# A helical minibinder at the surface of a DUF2764 protein

The starting design was a 93-residue minibinder that laid three helices against a DUF2764 domain-containing protein from Bacteroidota. All structures and binding effects described here were inferred by computation, not observed in experiments.

Target sequence: MRNYHYIISGLPDIALDFENTGFDLESLFAHISDMSTPEDIRCIEWLFFGLKEENLNNHFYRAARKMPNKFIREYFTTDLEIRNIQAAYLARKSSQDPSDFVIGSGEFTDSLKNSKAADMGITHLSELSAPVLKILENENILEREQLLDLLRWERANEICTFSYFDINVILSFLLKASIVKRWAKLDRKRGAVIFKKFVDEVKGSFNMDNKN

Starting binder sequence: SDELEEALENLEDTAGLIIERLGLSDEDLEILEKIAKKLLRKIYKAKEEGDEEKVKKQIKKFQKIMIKIYDIKRLMSSKEFRKALKEILKEVR

Here is the predicted structure of the unmutated complex.
């Protein structure tokens, strides 16, 4: 594996407290790519491709599991497991068939699709099951999504427990940076402006019926 | 009175954040707008009538429908999502 200690030592310090959100992810990627092997750049491209929800399907996850790179294989294995638990839970909550939304095959996915148990029969099949199920019970959508991203953040750290200067450390950083940037965008309040317009238009229709 | 105004503010904040996270196309946002406005009209009609219990019920219905839309977006492809939005629009008449 190529040693990237120079790049890694220059990366900004980021945390889930979201205090350092001002870094330019695109410039960091360009800098990293200029100093990376073609094979390692391909791993970075795989990561960013898989961070876009529209790209996530059975084909993607099967291909990711076959990648030579450890971070890509192990991270997207965890990502699929979280996604499948969430998909099965939400499908059942919405009176939809979980088998339409769960990706892959095996004992774990069969339980998600078919079990009648409250825990979908998965608590004893994976260490992620209990934490994810508890998070999904949370009625606060934003808190629910933040806690699922924390599990992804912690998995990235875990994969890199014995990685110090290789591409896997860079991939872990880029995943974490993408999480930070996704949450920083919520300060833009575009959705709030859009919804306030809906409210004002509805209120206006009632006010036009008022003599004042 | 103060409890209803707080509930309406929480509804607006929650809906705004959901719309931000959804990142909808202009076409899907137009469908969402129709759904939201139909539900909002029921809320404000009940408020004009002074029926606080009905206002609370309609706020809960609005919140459940917005959460359902968010959850469906997480589950479905773009084609399936748009179809589901149109079905929800029919249901909220």
């Amino acid at each position: 594996m190529r040693n990237y200690h120079y790049i890694i030592s220059g990366l900004p310090d980021i945390a889930l407290d979201f205090e350092n959100t001002g870094f330019d992810l695109e410039s960091l990627f360009a800098h990293i790519s200029d100093m990376s092997t073609p094979e390692d750049i391909r791993c970075i491209e795989w990561l960013f491709f898989g961070l876009k929800e529209e790209n996530l399907n059975n084909h993607f996850y099967r291909a990711a599991r076959k990648m030579p790179n450890k971070f890509i294989r192990e991270y997207f294995t965890t990502d699929l497991e979280i996604r499948n638990i969430q998909a099965a839970y939400l499908a059942r909550k919405s009176s939809q068939d979980p088998s339409d939304f769960v990706i892959g095959s095996g004992e774990f996915t069969d339980s998600l699709k078919n079990s009648k148990a409250a825990d979908m029969g998965i608590t004893h099949l994976s260490e992620l099951s209990a934490p994810v199920l508890k998070i999904l019970e949370n009625e606060n959508i934003l808190e629910r999504e933040q806690l699922l991203d924390l599990l992804r953040w912690e998995r990235a750290n875990e994969i890199c427990t014995f990685s110090y200067f290789d591409i896997n450390v860079i991939l872990s950083f880029l995943l974490k940076a993408s999480i930070v940037k996704r949450w920083a965008k919520l300060d833009r309040k575009r959705g709030a402006v859009i919804f306030k317009k809906f409210v004002d238009e509805v209120k206006g229709s009632f006010n036009m019926d008022n003599k004042n | 009175s103060d409890e209803l105004e707080e509930a309406l503010e929480n509804l607006e904040d929650t809906a705004g954040l959901i719309i931000e996270r959804l990142g909808l196309s202009d076409e899907d946002l137009e469908i969402l707008e129709k759904i939201a406005k139909k539900l909002l009209r029921k809320i404000y009609k009940a408020k004009e009538e002074g029926d606080e219990e009905k206002v609370k019920k309609q706020i809960k219905k609005f919140q459940k429908i917005m959460i359902k839309i968010y959850d469906i977006k997480r589950l479905m492809s773009s084609k399936e999502f748009r179809k589901a939005l149109k079905e929800i629009l029919k249901e909220v008449r």

The binder's first two helices lay along a target helix bearing Ile194, Phe195, Phe198, Val199, Val202 and Phe206. The first also met target Ile141 and Leu142, while the third ran past Ile141 toward target Ala87, Leu90 and Phe101. Each candidate was made from the running best, initially this design, and compared with it.

## Contacts across the three helices

Swapping glutamate 48 to valine in the second helix left the binder about as likely to bind, by the model. Valine rested against target Phe206, which glutamate had only grazed, but binder Arg21 lost target Trp183. The swap was not kept.

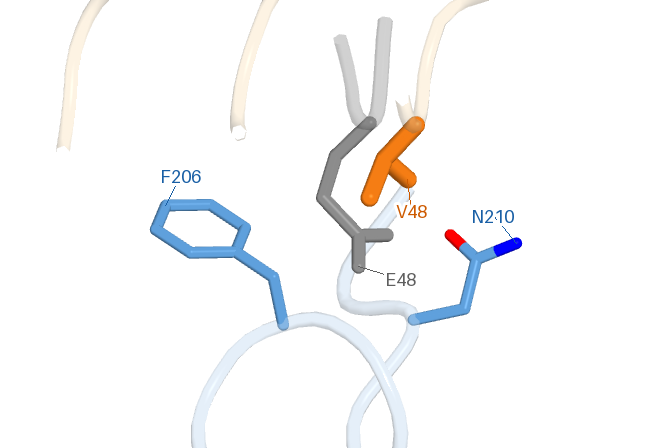
Glutamate 48 to valine, with the old side chain in gray, the new in orange, and target Phe206 and Asn210 in blue. These views use one predicted model apiece and draw its polar contacts as dashes; a bond that most other predictions lack is treated as absent in the text.

With phenylalanine 62 changed to valine in the third helix, the model judged binding far less likely. The ring had leaned on target Phe195, and the candidate could not be placed with confidence. A short, β-branched side chain may have supported this region poorly.

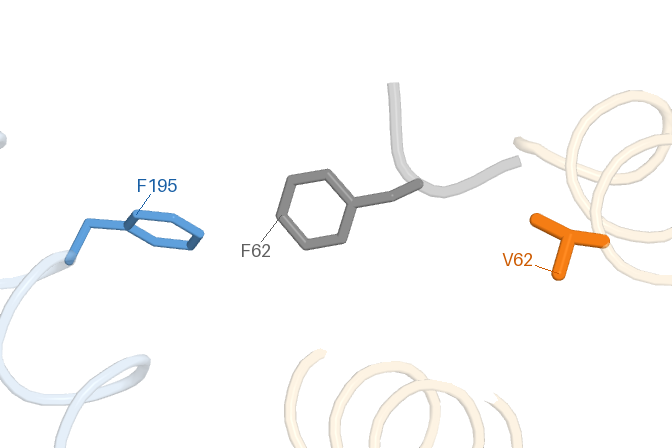
Phenylalanine 62 to valine beside target Phe195, with the candidate laid onto the earlier pose.

A candidate combining glutamate 20 to alanine, arginine 74 to glutamine and leucine 75 to isoleucine was far more likely to bind, by the model. In the first helix, Ala20 gave up hydrogen bonds to the backbone of target Arg190 and Gly191. In the third, Gln74 traded a salt bridge with target Glu53 and a hydrogen bond to Gln86 for contact with Leu90, while Ile75 added target Ala91 to leucine's contacts. Binder Asp71 also gained a salt bridge with target Lys93. Better packing may have outweighed the lost polar bonds, though no swap was isolated. All three entered the running best.

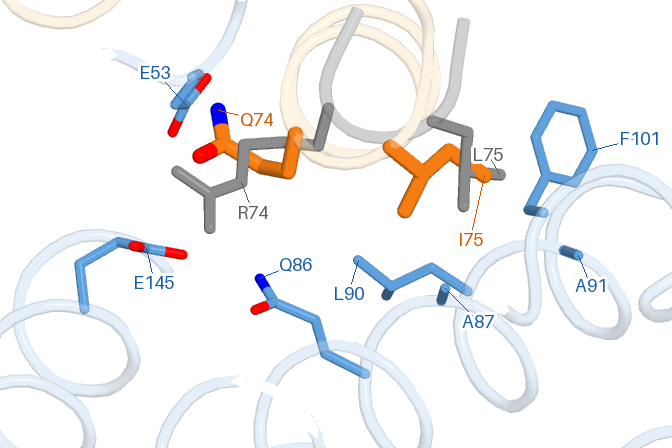
Leucine 75 to isoleucine and arginine 74 to glutamine among target Glu53, Gln86, Leu90, Ala91 and Phe101.

Changing glutamate 12 to tyrosine, glycine 16 to asparagine and lysine 68 to leucine made predicted binding far less likely. In the first helix, Glu12 had lain against target Phe195 and Val199, and Gly16 had skimmed Gly191, Ala192 and Phe195; Lys68, in the third, had no steady partner. No reliable pose emerged, so crowding at position 16 remained only a possibility.

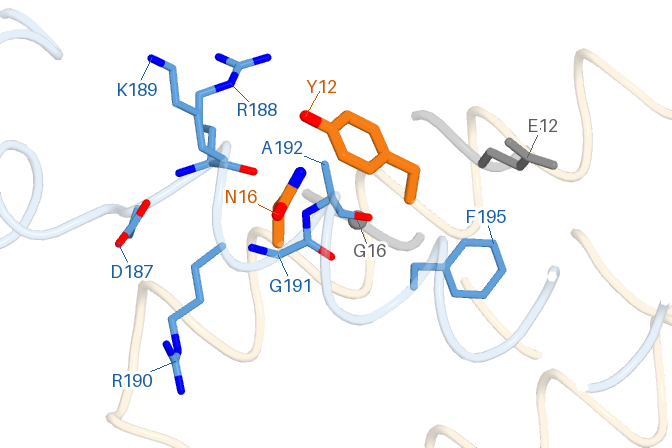
Glutamate 12 to tyrosine and glycine 16 to asparagine, laid onto the earlier pose near target Gly191, Ala192 and Phe195.

The loop swap of methionine 76 to leucine lowered the modelled likelihood of binding. Leucine kept target Phe101 but lost Gln96, perhaps for want of methionine's reach, and binder Leu11 parted from target Phe195.

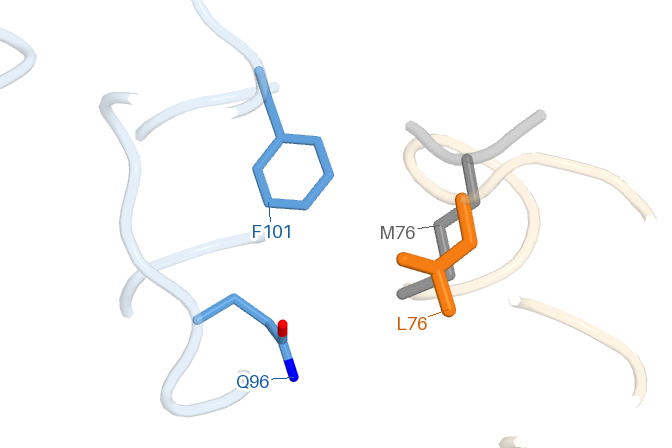
Methionine 76 to leucine beside target Gln96 and Phe101.

## The surfaces around target Arg188 and Leu90

Replacing leucine 17 with aspartate in the first helix made the binder more likely to bind, by the model. Leucine had touched target Leu142 and Arg188; aspartate kept Leu142 and formed a salt bridge with the arginine. A carboxylate apparently suited this positively charged loop, and the swap was carried forward.

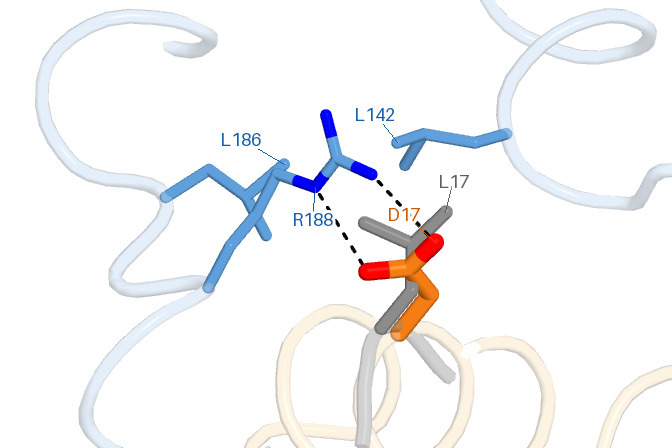
Leucine 17 to aspartate near target Leu142, Leu186 and Arg188.

In the third helix, aspartate 71 to leucine raised the predicted likelihood of binding. Aspartate had touched target Leu90 and formed salt bridges with Lys93 and Arg144. Leucine surrendered those bridges and settled among target Ala87, Leu90 and Phe101, suggesting that covering this nonpolar patch was worth more. Binder Arg21 also gained a salt bridge with target Glu53. This candidate became the running best.

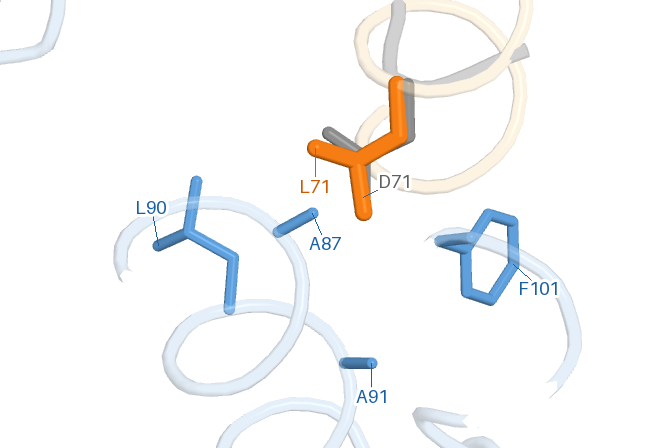
Aspartate 71 to leucine near target Ala87, Leu90 and Phe101, with the old binder laid onto the new pose.

## Along the target's aromatic helix

The candidate carrying glutamate 33 to valine in the second helix was less likely to bind, by the model. Valine kept target Phe198 and removed a like-charge approach to Glu201. However, binder Leu11, Leu29 and Lys37 lost packing against the same target helix, which may have outweighed that relief.

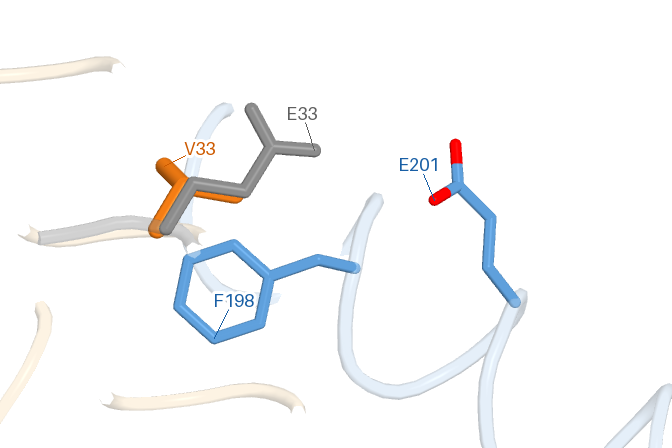
Glutamate 33 to valine beside target Phe198 and Glu201.

Together, tyrosine 44 to tryptophan, isoleucine 67 to alanine and leucine 71 to methionine made binding far less likely in the model. Trp44, in the second helix, retained target Val199, Lys203 and Phe206. In the third, Ala67 lost target Leu90 and Ser94, and Met71 lost Ala87 and Phe101. Thinner third-helix packing was a plausible cause, but the effects could not be separated.

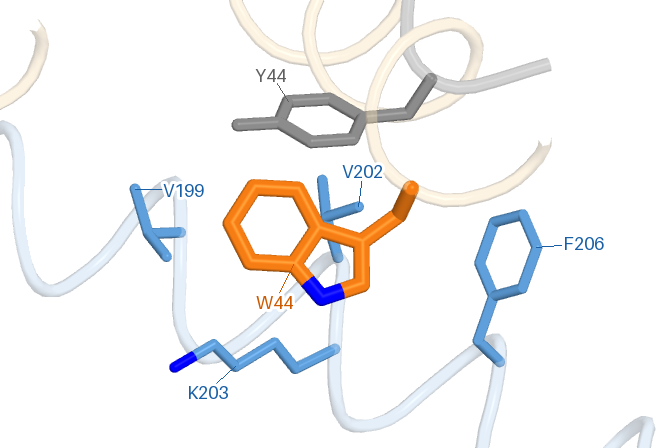
Tyrosine 44 to tryptophan against target Val199, Val202, Lys203 and Phe206.

For isoleucine 19 to methionine in the first helix, the model found binding far less likely. Both residues met target Gly191 and Ile194, but methionine reached Phe198 in place of Phe195. The site seemed to depend on isoleucine's branched shape as well as its hydrophobicity.

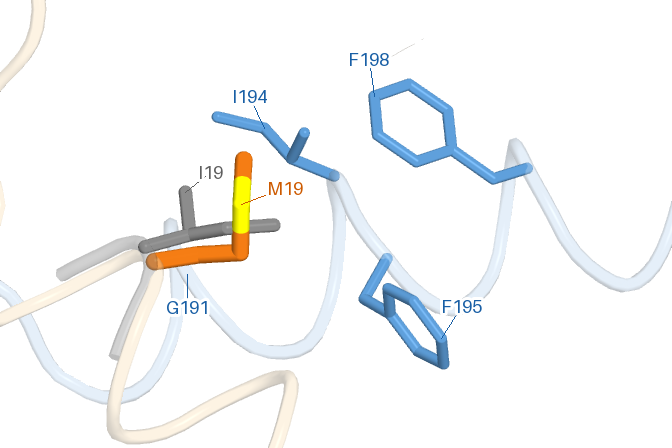
Isoleucine 19 to methionine among target Gly191, Ile194, Phe195 and Phe198.

## Target Ile141 and Phe101

Swapping the neighbouring isoleucine 18 to arginine left the binder far less likely to bind, by the model. Isoleucine had covered target Ile141, whereas arginine found no lasting partner. The pose shifted, and binder Tyr70 lost its packing against target Ile141 and Glu145. A long, charged side chain probably fitted this nonpolar spot poorly.

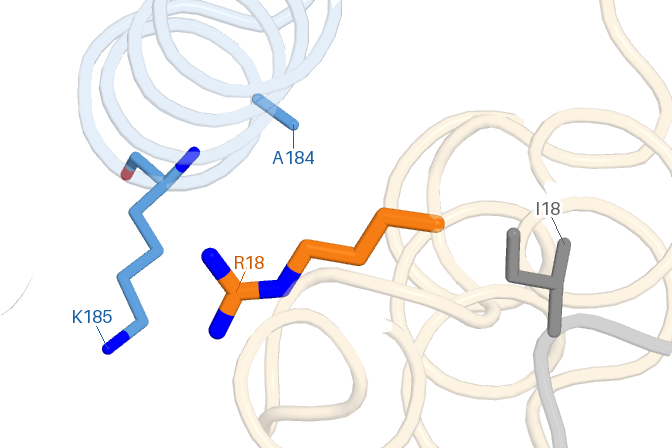
Isoleucine 18 to arginine near target Ala184 and Lys185, with the old binder laid onto the new pose.

At the end of the third helix, isoleucine 75 to methionine made little difference to the predicted likelihood of binding. Both side chains lay against target Phe101 and Ile103, suggesting tolerance of different nonpolar shapes. The running best kept isoleucine.

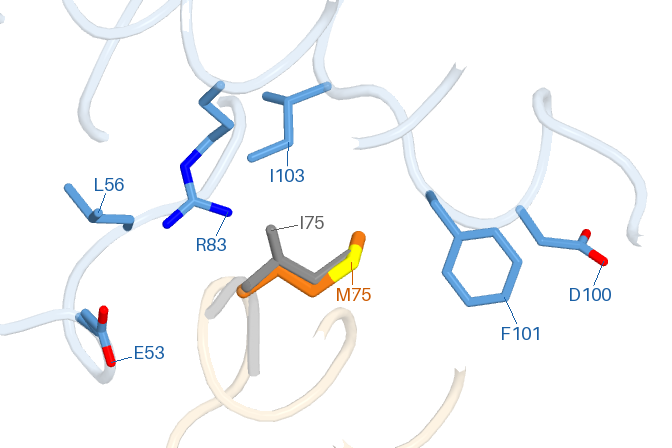
Isoleucine 75 to methionine near target Leu56, Phe101 and Ile103.

## Target Ile194, Phe195 and the adjoining loop

A candidate with leucine 29 to valine, phenylalanine 62 to leucine and serine 77 to leucine was less likely to bind, by the model. The smaller Val29, in the second helix, and Leu62, in the third, drew back from target Ile194 and Phe195, respectively. In the loop, Leu77 pressed against target Glu54, which serine had only brushed. That gain apparently did not offset the looser hydrophobic contacts.

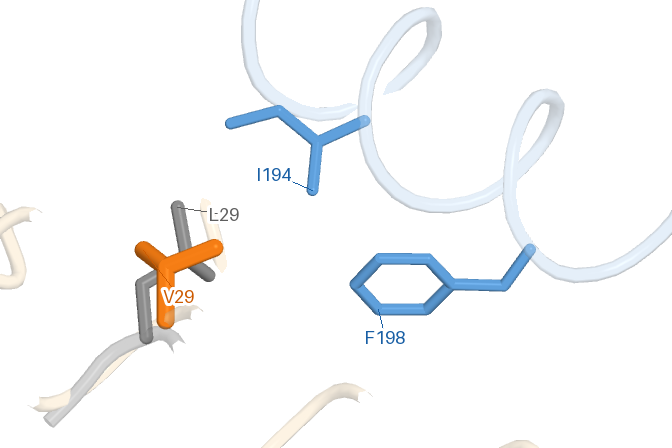
Leucine 29 to valine beside target Ile194 and Phe198.

Alone, phenylalanine 62 to leucine left modelled binding about as likely as before, and was not kept. Contact with target Phe195 became slight, and binder Leu11 lost it too. An aromatic ring thus seemed dispensable here, provided the replacement was bulkier or more helix-friendly than valine. The preceding decline probably involved position 29 or 77.

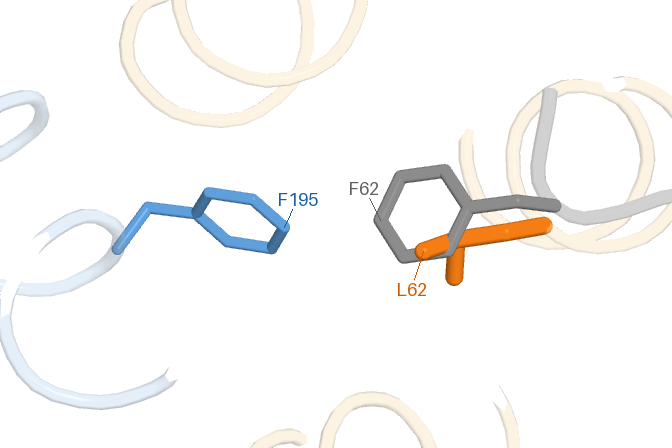
Phenylalanine 62 to leucine beside target Phe195.

Alanine 20 to leucine, leucine 29 to phenylalanine and glutamine 74 to histidine jointly made the binder far less likely to bind, by the model. Each added contact: Leu20 closed on target Leu186 and Asp187, Phe29 reached Phe198 as well as Ile194, and His74 hydrogen-bonded to Glu53, which glutamine had simply touched. Yet binder Leu11 and Ile19 both lost target Phe195, so the added bulk may have disturbed more valuable packing.

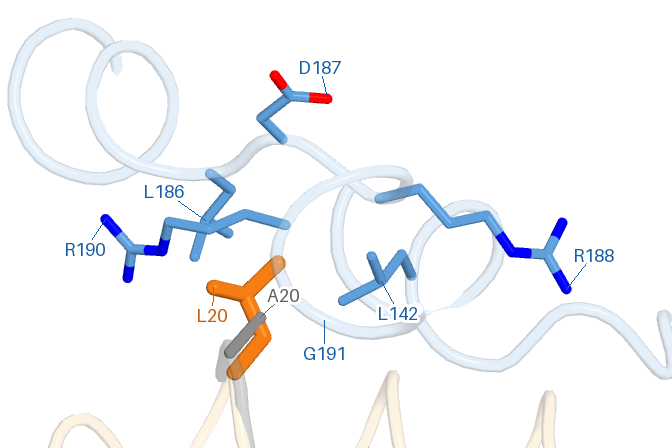
Alanine 20 to leucine near target Leu186, Asp187, Arg188 and Gly191.

## Around target Glu145 and Leu142

The model rated tyrosine 70 to phenylalanine, in the third helix, about as likely to bind as the running best. The ring stayed against target Leu90 and Ile141, while hydrogen bonds to Gln86 and Glu145 disappeared. The hydroxyl seemed to contribute little overall, though tyrosine was retained.

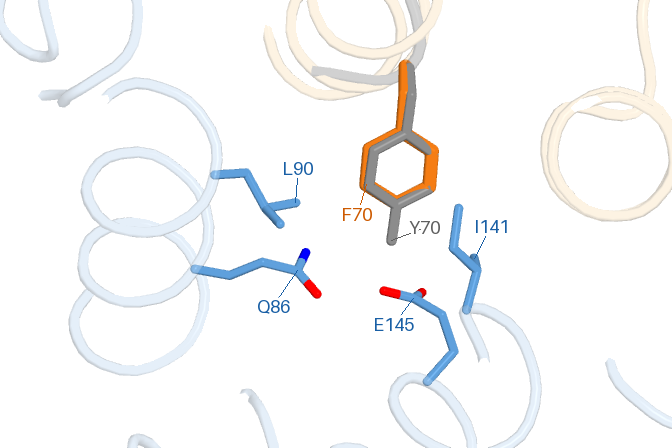
Tyrosine 70 to phenylalanine among target Gln86, Leu90, Ile141 and Glu145.

Returning aspartate 17 to leucine made binding far less likely, by the model. Leucine still touched target Leu142 but lost both the packing and the salt bridge with Arg188, supporting the inference that negative charge mattered here.

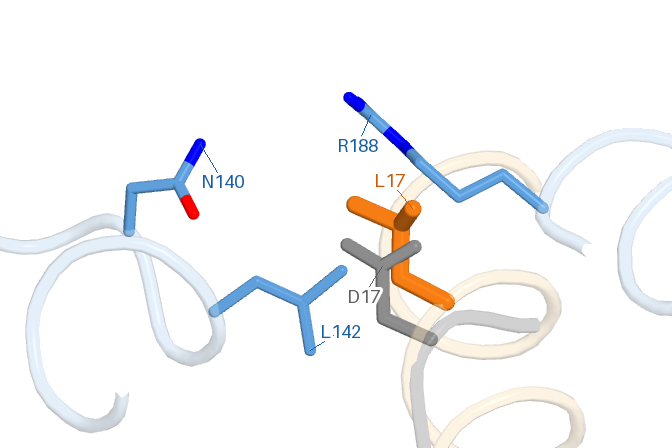
Aspartate 17 to leucine near target Asn140, Leu142 and Arg188.

## The interface as a whole

The overall best design carried glutamate 20 to alanine, arginine 74 to glutamine, leucine 75 to isoleucine, leucine 17 to aspartate and aspartate 71 to leucine. By the model, it was far more likely to bind than the starting design, and its interface was predicted with confidence.

Final binder sequence: SDELEEALENLEDTAGDIIARLGLSDEDLEILEKIAKKLLRKIYKAKEEGDEEKVKKQIKKFQKIMIKIYLIKQIMSSKEFRKALKEILKEVR

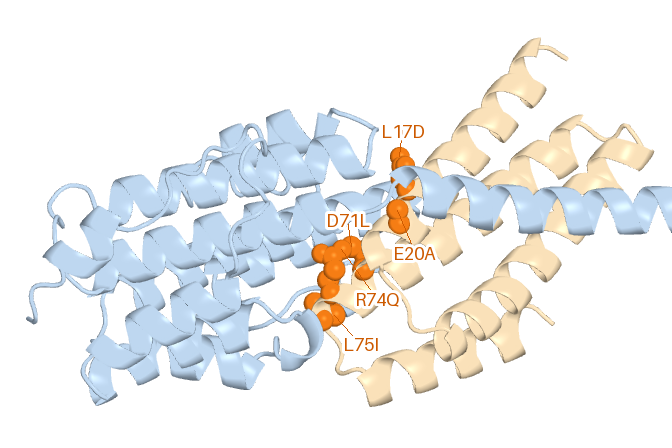
The final complex, with the target in pale blue, the binder in pale orange and side chains changed from the start as orange spheres.

The predictions favored a closely fitted, largely nonpolar interface. Binder Leu11, Ile19, Leu40 and Tyr44 lined the target's aromatic helix, and Ile18 covered target Ile141. Aspartate was preferred at binder position 17, opposite target Arg188, and leucine at 71, against target Ala87, Leu90 and Phe101. Ala20, Gln74 and Ile75 were favored as a group. Position 62 accepted phenylalanine or leucine, 70 tyrosine or phenylalanine, and 75 isoleucine or methionine.

The predictions disfavored arginine at binder position 18, methionine at 19, valine at 33 or 62, and leucine at 76. They also argued against adding bulky contacts at the edges of the interface at the expense of the fit around target Phe195.